Target, an HTH cro/C1-type domain-containing protein: MEMYNPPHPGEVIKGLWLKPANISITEAAKALAVSRKTLSKIINGNGSVTPEMAVRLSIALGGSAESWIGHQVTYDLWQIKQYKHELGVNVLKVA

Starting nanobody, numbered sequentially along the chain: QVQLVESGGGLVQVGGSLRLSCVVSGSIGSAFDWGWYRQAPGKRREMVADIDFFGRIKYAGSVKGRFTISRDNAKKTSYLQMNNVKPEDTGVYYCRLEDADTYWGQGTQVTVSS

Computed backbone of the complex, before any changes:
Amino acid sequence: MEMYNPPHPGEVIKGLWLKPANISITEAAKALAVSRKTLSKIINGNGSVTPEMAVRLSIALGGSAESWIGHQVTYDLWQIKQYKHELGVNVLKVA
Amino acid sequence: QVQLVESGGGLVQVGGSLRLSCVVSGSIGSAFDWGWYRQAPGKRREMVADIDFFGRIKYAGSVKGRFTISRDNAKKTSYLQMNNVKPEDTGVYYCRLEDADTYWGQGTQVTVSS
């Protein structure tokens, strides 16, 4: 998987569904059967798409649950890799 | 109610190129994943290329560097560009579309002549 600077899944939810359809976070959270707080965290980039949320998103909005989870992982890895040399990790010498 | 129509299959010489298309029609949402699979006689259907609605792409090792998957969301179409084809690329090519459900096309024959 190689994607340059992927958007957070929350930006995709907002850009593909909420804004075009003029749907509020409250209304979307009701459709997803989650709290507004839970969805708002994801929309604002402060929460992650868990496997359960991925299934909810797939049913409510579309795409596959695997794609939602895969994109979350792709986003997280890209973010961490931007500062990987600052993590202070050394090669583990074995045998 | 959702229908997938493949096109662009046919006979192609070794080393040549071919472009397959798949158009979805019917009542479907705005987000879905595209896949291309193939099946050679006597073999299992195998994944060739996949592009999800986030734009993440995967290829089978046997086609990486030679095939390119793409999509045009406005036309509800996926493309498979097949370059530098080999005899082992011969088979029936199926497009796959997925959201919460999975849909398959009828398949289009690709035959690579030596």

All structures and effects on binding described here were predicted computationally, and none was measured.

## Candidate 1

Replacing the binder's serine 30 with asparagine and phenylalanine 54 with tyrosine gave a candidate that ranked worse than the starting design. In CDR1, Ser30 had only grazed target Leu16 and Trp17, whereas Phe54 in CDR2 had packed against target Val12, Ser67, Trp68 and His71. A hydroxyl may have been unwelcome in that partly hydrophobic site, but no reliable complex was predicted and the two effects could not be separated.

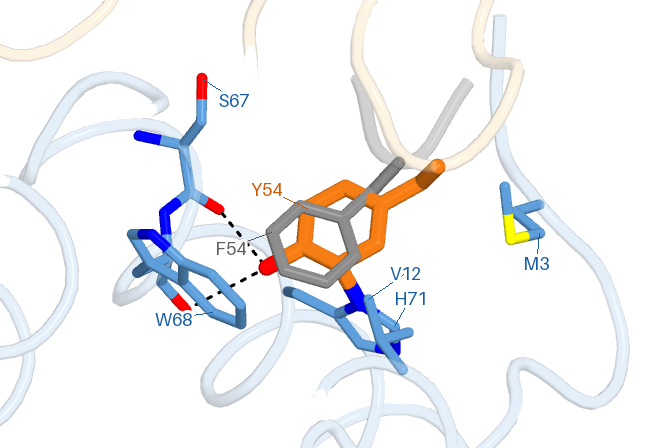
Phenylalanine 54 to tyrosine near target Val12, Trp68 and His71, with the old side chain gray, the new one orange and target residues blue. Only one of the repeated predictions is pictured each time, with dashes for its possible hydrogen bonds; the discussion ignores those that don't recur across predictions.

## Candidate 2

Aspartate 52 to serine, combined with aspartate 99 to glutamate, ranked worse than the starting design. Binder Asp52 had rested against target Ser67, and Asp99 in CDR3 against the target loop at Gly62 and Gly63. The candidate's placement was too uncertain to explain the decline.

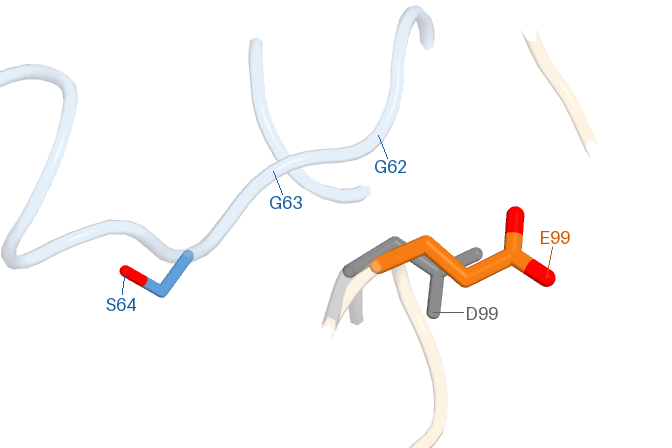
Aspartate 99 to glutamate beside target Gly62, Gly63 and Ser64.

## Candidate 3

The single replacement of phenylalanine 54 to methionine ranked worse than the starting design. Methionine kept the hydrophobic character but lacked the rigid ring that had met target Val12, Trp68 and His71. Shape therefore seemed to matter, although the model gave no dependable binding arrangement.

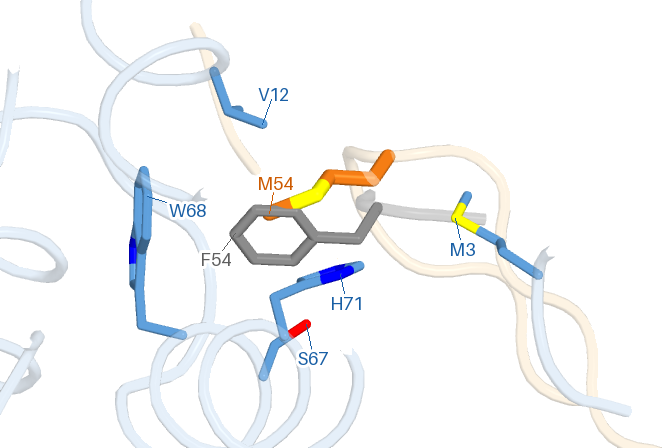
Phenylalanine 54 to methionine near target Val12, Ser67, Trp68 and His71.

## Candidate 4

With glycine 29 changed to arginine, the candidate ranked better and became the working design. Binder Gly29 had made no consistent contact. The arginine hydrogen-bonded to the backbone of target Ile59 and lay against Leu61 and Gly62, where a helix ends and exposed carbonyls typically suit a positively charged donor.

Binder Ser30 and Ala31 also gained backbone hydrogen bonds to target Leu61, as did binder Ala100 to target Gly63. These additions apparently outweighed the packing lost between binder Ala31 and target Trp17, and between binder Asp99 and the target's glycine loop.

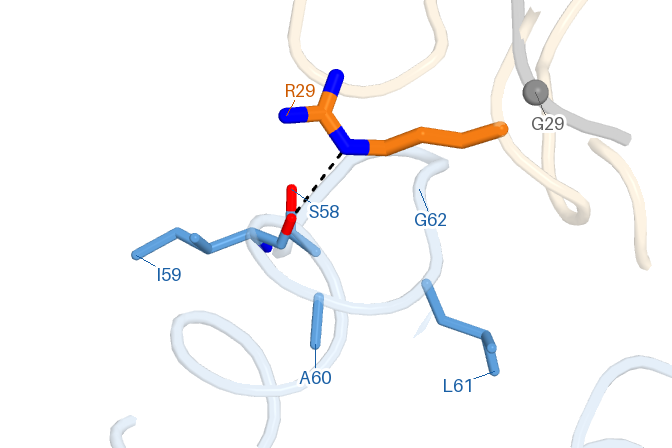
Glycine 29 to arginine alongside target Ile59, Leu61 and Gly62.

## Candidate 5

Phenylalanine 54 to methionine, now in the Arg29 background, ranked worse than the working design. The methionine reached target Val12, Trp68 and His71 but not Ser67. Binder Asp52 also lost contact with target Ser67, and binder Asp33 and Ala100 lost hydrogen bonds to the backbone of target Ser64 and Gly63, respectively. The ring may thus have helped to seat the wider interface.

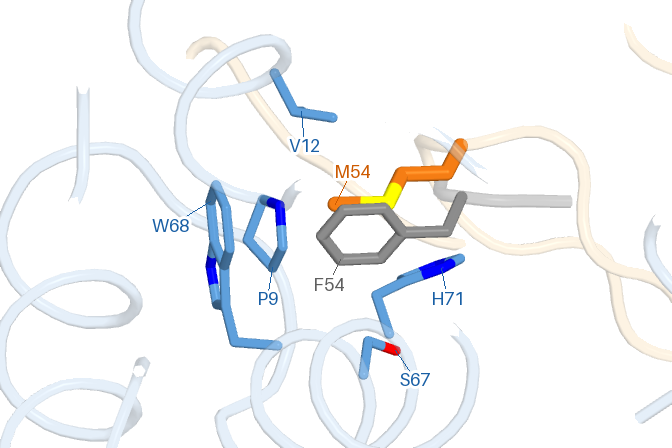
Phenylalanine 54 to methionine among target Val12, Ser67, Trp68 and His71.

## Candidate 6

Changing phenylalanine 54 to leucine also produced a worse ranking. Leucine retained target Val12 and His71 but lost Ser67 and Trp68, suggesting that a shorter, branched side chain could not span the surface covered by the ring.

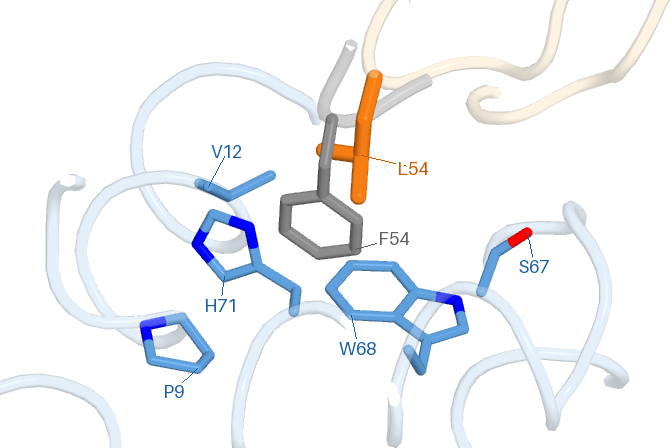
Phenylalanine 54 to leucine near target Val12, Trp68 and His71.

## Candidate 7

The pairing of phenylalanine 54 to alanine with arginine 56 to phenylalanine ranked worse than the working design. Binder Ala54 touched only target His71, while Phe56 exchanged the arginine's packing on target Gly70 for Met3, His71 and Thr74. Binder Asp52 and Phe53 also engaged target His71, but binder Ala100 lost its hydrogen bond to target Gly63. The relocated ring apparently did not compensate for leaving target Val12 and Trp68.

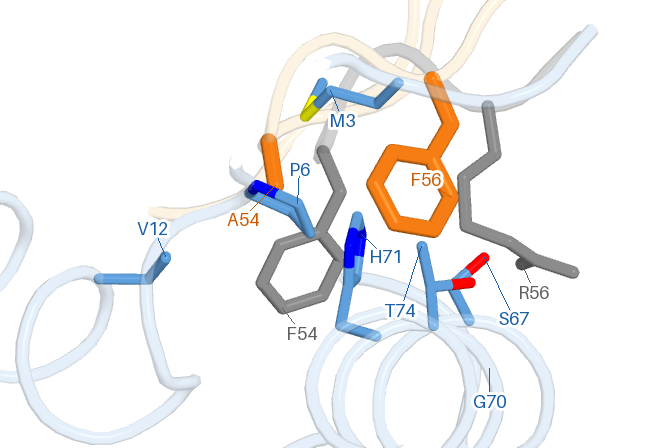
Arginine 56 to phenylalanine and phenylalanine 54 to alanine near target Met3, Val12, His71 and Thr74.

## Candidate 8

Alanine 31 to phenylalanine and alanine 100 to phenylalanine together ranked better, and both were carried forward. Binder Ala31 had packed only on target Gly62, whereas Phe31 also reached Val12, Leu16, Trp17, Leu61 and Trp68. In CDR3, binder Phe100 added packing against target Ser58 and Ile59.

Both positions kept their backbone hydrogen bonds, although binder Asp33 lost its bond to the target Ser64 backbone. Burial of additional nonpolar surface plausibly explained the gain, but neither ring was tested alone.

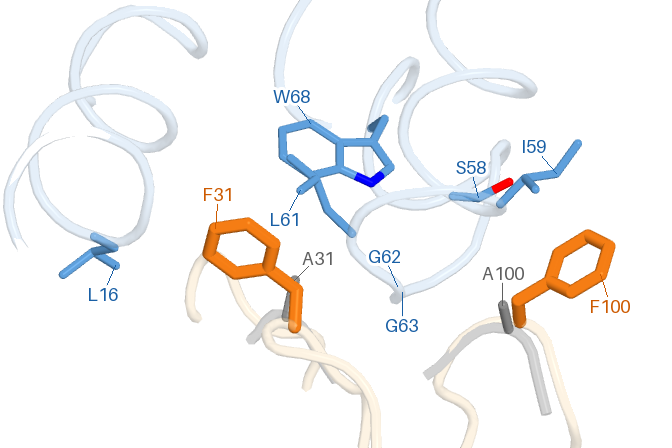
Alanine 31 to phenylalanine and alanine 100 to phenylalanine near target Leu16, Ser58, Ile59, Leu61 and Trp68.

## Candidate 9

Arginine 29 to alanine ranked far worse than the working design. Alanine could not reproduce the hydrogen bond to target Ile59 and scarcely reached Leu61 and Gly62. Binder Arg56 and Phe100 also lost their bonds to the backbone of target Ser67 and Gly63, respectively, consistent with the arginine anchoring more than its immediate surroundings.

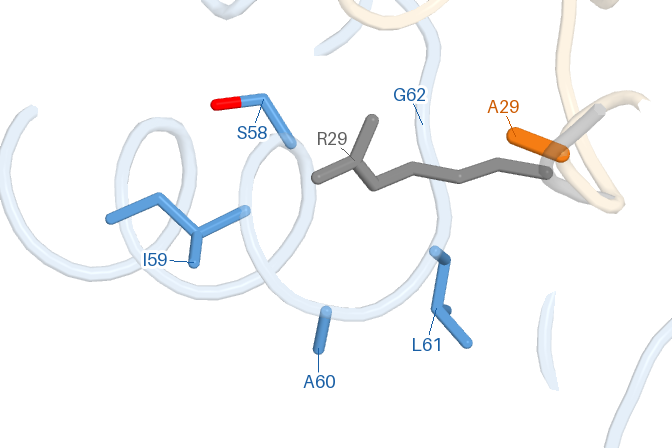
Arginine 29 to alanine alongside target Ile59, Leu61 and Gly62.

## Candidate 10

A candidate carrying glutamate 98 to aspartate and phenylalanine 100 to methionine ranked far worse. Binder residue 98 was marginal to the interface in both forms. Met100 kept target Ser58 but lost the packing on Ile59 and the backbone bond to Gly63. Binder Asp33 also lost its bond to target Ser64, while binder Phe54 gained contact with target Pro9. The changes pointed toward position 100, without excluding an effect of the shorter acid.

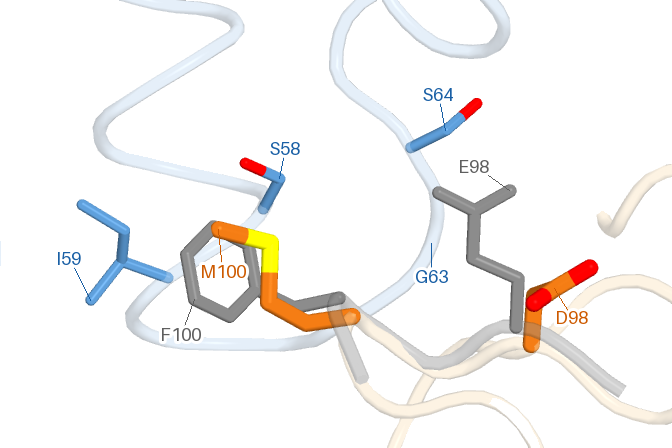
Phenylalanine 100 to methionine and glutamate 98 to aspartate near target Ser58, Ile59, Gly63 and Ser64.

## Candidate 11

When arginine 29 to glutamate was combined with isoleucine 57 to tyrosine, the ranking was far worse. Binder Ile57 had made no persistent contact, whereas Arg29 had bonded to the target Ile59 backbone. A carboxylate would be expected to repel the carbonyls there, but the complex was too uncertain to confirm this, and the tyrosine may have contributed.

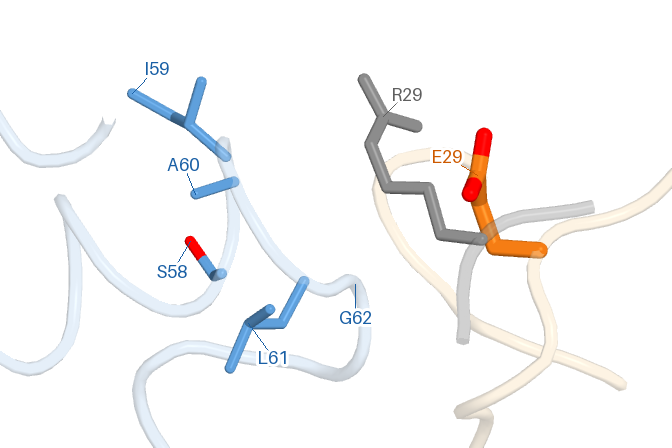
Arginine 29 to glutamate near target Ile59, Leu61 and Gly62.

## Candidate 12

Serine 30 to methionine ranked better and was incorporated into the working design. The binder's backbone hydrogen bond to target Leu61 persisted, and the longer side chain added packing against target Trp17. Flexible, sulfur-containing methionine often sits well on aromatic rings, which probably accounted for the improvement.

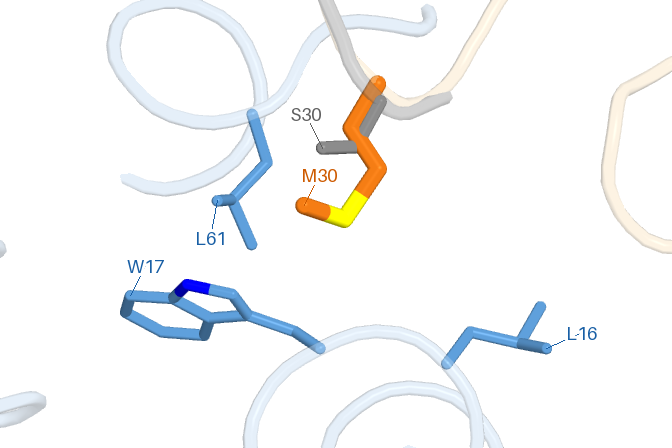
Serine 30 to methionine beside target Leu16, Trp17 and Leu61.

## Candidate 13

In this background, phenylalanine 54 to methionine again ranked worse. The binder's ring had by now come to lie against target Met3, Pro7, Val12 and His71, of which methionine kept only Val12 and His71. Binder Glu98 also approached target Glu66, so like-charge repulsion may have compounded the reduced packing.

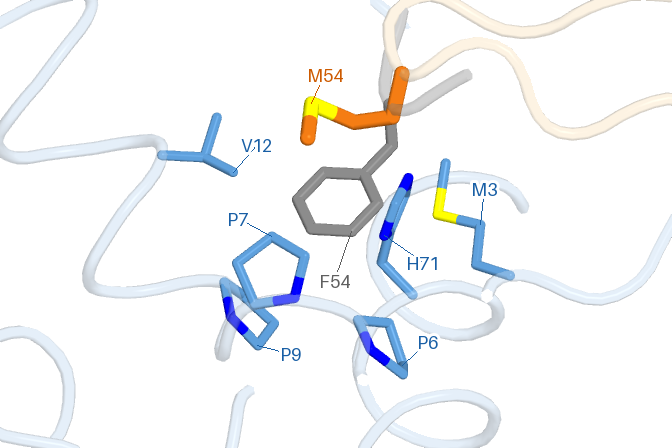
Phenylalanine 54 to methionine near target Met3, Pro7, Val12 and His71.

## Candidate 14

Phenylalanine 31 to tyrosine with phenylalanine 54 to proline ranked far worse than the working design. Binder Tyr31 hydrogen-bonded to the target Leu16 backbone and packed on Leu16 and Trp17, but gave up Val12, Gly62, Trp68 and the backbone bonds to Leu61 and Gly63. Binder Pro54 retained only target His71.

Binder Met30 and Phe100 lost their backbone bonds too, and new hydrogen bonds from binder Asp33 and Arg56 to target Ser64 and Thr74 did not compensate. Either replacement could have driven this rearrangement.

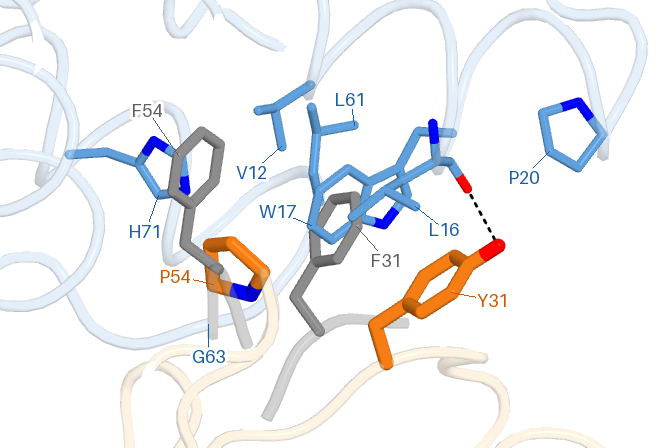
Phenylalanine 31 to tyrosine and phenylalanine 54 to proline near target Val12, Leu16, Trp17 and His71.

## Candidate 15

A far worse ranking followed the replacements phenylalanine 31 to isoleucine and aspartate 52 to tyrosine. Isoleucine may have underfilled the site lined by target Val12, Leu16, Leu61 and Trp68, or tyrosine may have crowded target Ser67. Without a trustworthy model of the complex, both explanations remained speculative.

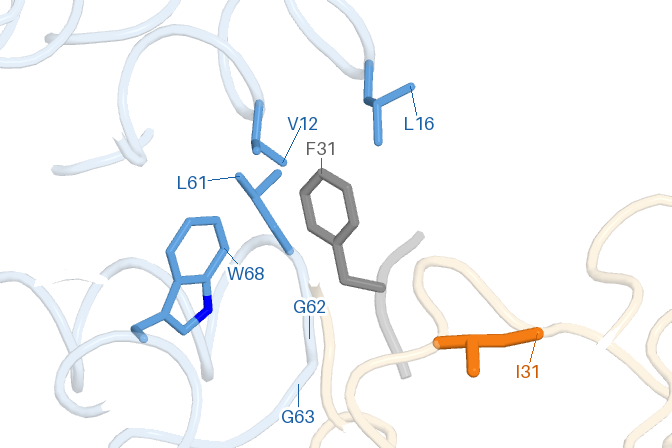
Phenylalanine 31 to isoleucine, with the variant superimposed on the earlier design's pose, near target Val12, Leu16, Leu61 and Trp68.

## Candidate 16

Phenylalanine 31 to histidine, together with phenylalanine 100 to leucine, ranked far worse. Histidine introduced a smaller, polar ring where phenylalanine had occupied a hydrophobic site, and leucine removed the ring that had covered target Ser58 and Ile59. Either might have weakened packing, but no clear binding mode emerged.

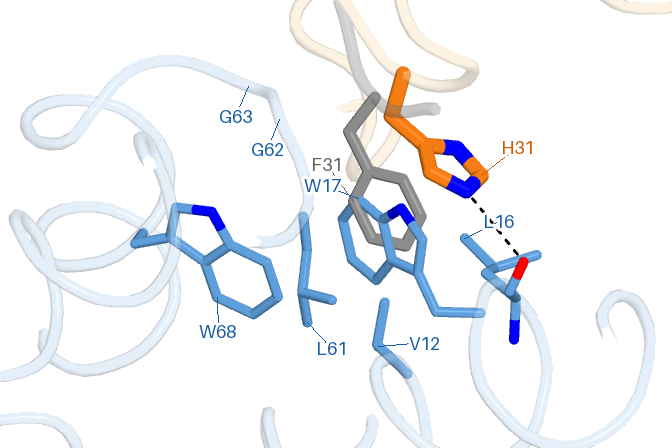
Phenylalanine 31 to histidine near target Val12, Leu16, Leu61 and Trp68.

## Candidate 17

On its own, aspartate 99 to isoleucine ranked far worse than the working design. Both side chains only brushed the target near Gly62 and Gly63, yet binder Arg29 lost its packing on target Ile59, and binder Phe31 its contact with target Val12. These contacts did not readily explain so large a decline, and an indirect effect on CDR3 conformation was one possibility.

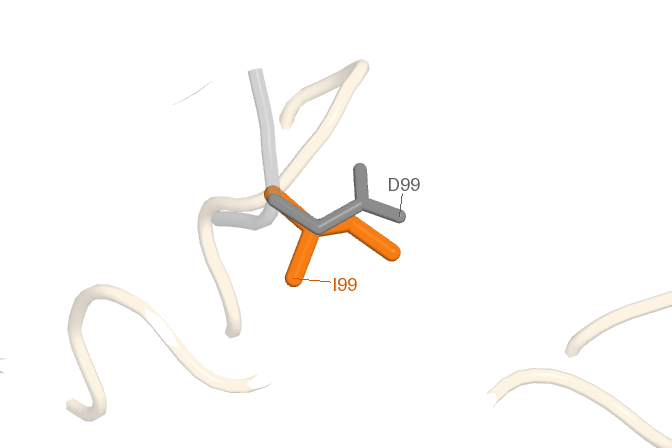
Aspartate 99 to isoleucine, with the old binder superimposed on the new pose and no target residue close enough to be drawn.

## Final design and target preferences

Candidate 12 was the best overall, combining glycine 29 to arginine, serine 30 to methionine, alanine 31 to phenylalanine and alanine 100 to phenylalanine. It ranked far better than the starting design, and its interface was predicted with moderate confidence.

Final sequence: QVQLVESGGGLVQVGGSLRLSCVVSGSIRMFFDWGWYRQAPGKRREMVADIDFFGRIKYAGSVKGRFTISRDNAKKTSYLQMNNVKPEDTGVYYCRLEDFDTYWGQGTQVTVSS

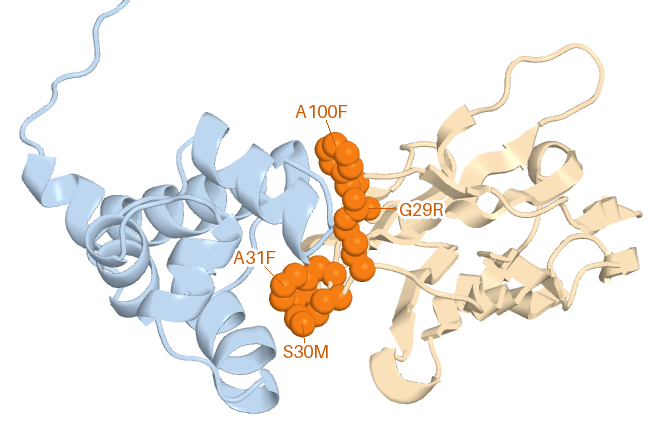
The final complex, with the target pale blue, the binder pale orange and side chains that differ from the start shown as orange spheres.

The predictions favored a binder that hydrogen-bonded to the target backbone from Ile59 to Gly63 and covered the neighboring hydrophobic surface. At binder position 29 they favored arginine, a long donor able to reach target Ile59, and at 30 methionine against target Trp17. Phenylalanine was preferred at binder position 54, against target Met3, Pro7, Val12 and His71. It was also favored at 31, among target Val12, Leu16, Leu61 and Trp68, and at 100, over target Ser58 and Ile59, although those two positions were only tested alongside other replacements. Binder Asp33, Asp52, Phe53 and Arg56 supplied supporting contacts around target Ser67, but their individual contributions were not established.

The predictions most clearly disfavored truncating binder Arg29, exchanging Phe54 for a nonaromatic side chain and placing isoleucine at 99, despite that position's marginal contact. Paired replacements further cautioned against an acid at binder position 29, tyrosine at 31 or 54, and smaller or nonaromatic side chains at 31 and 100.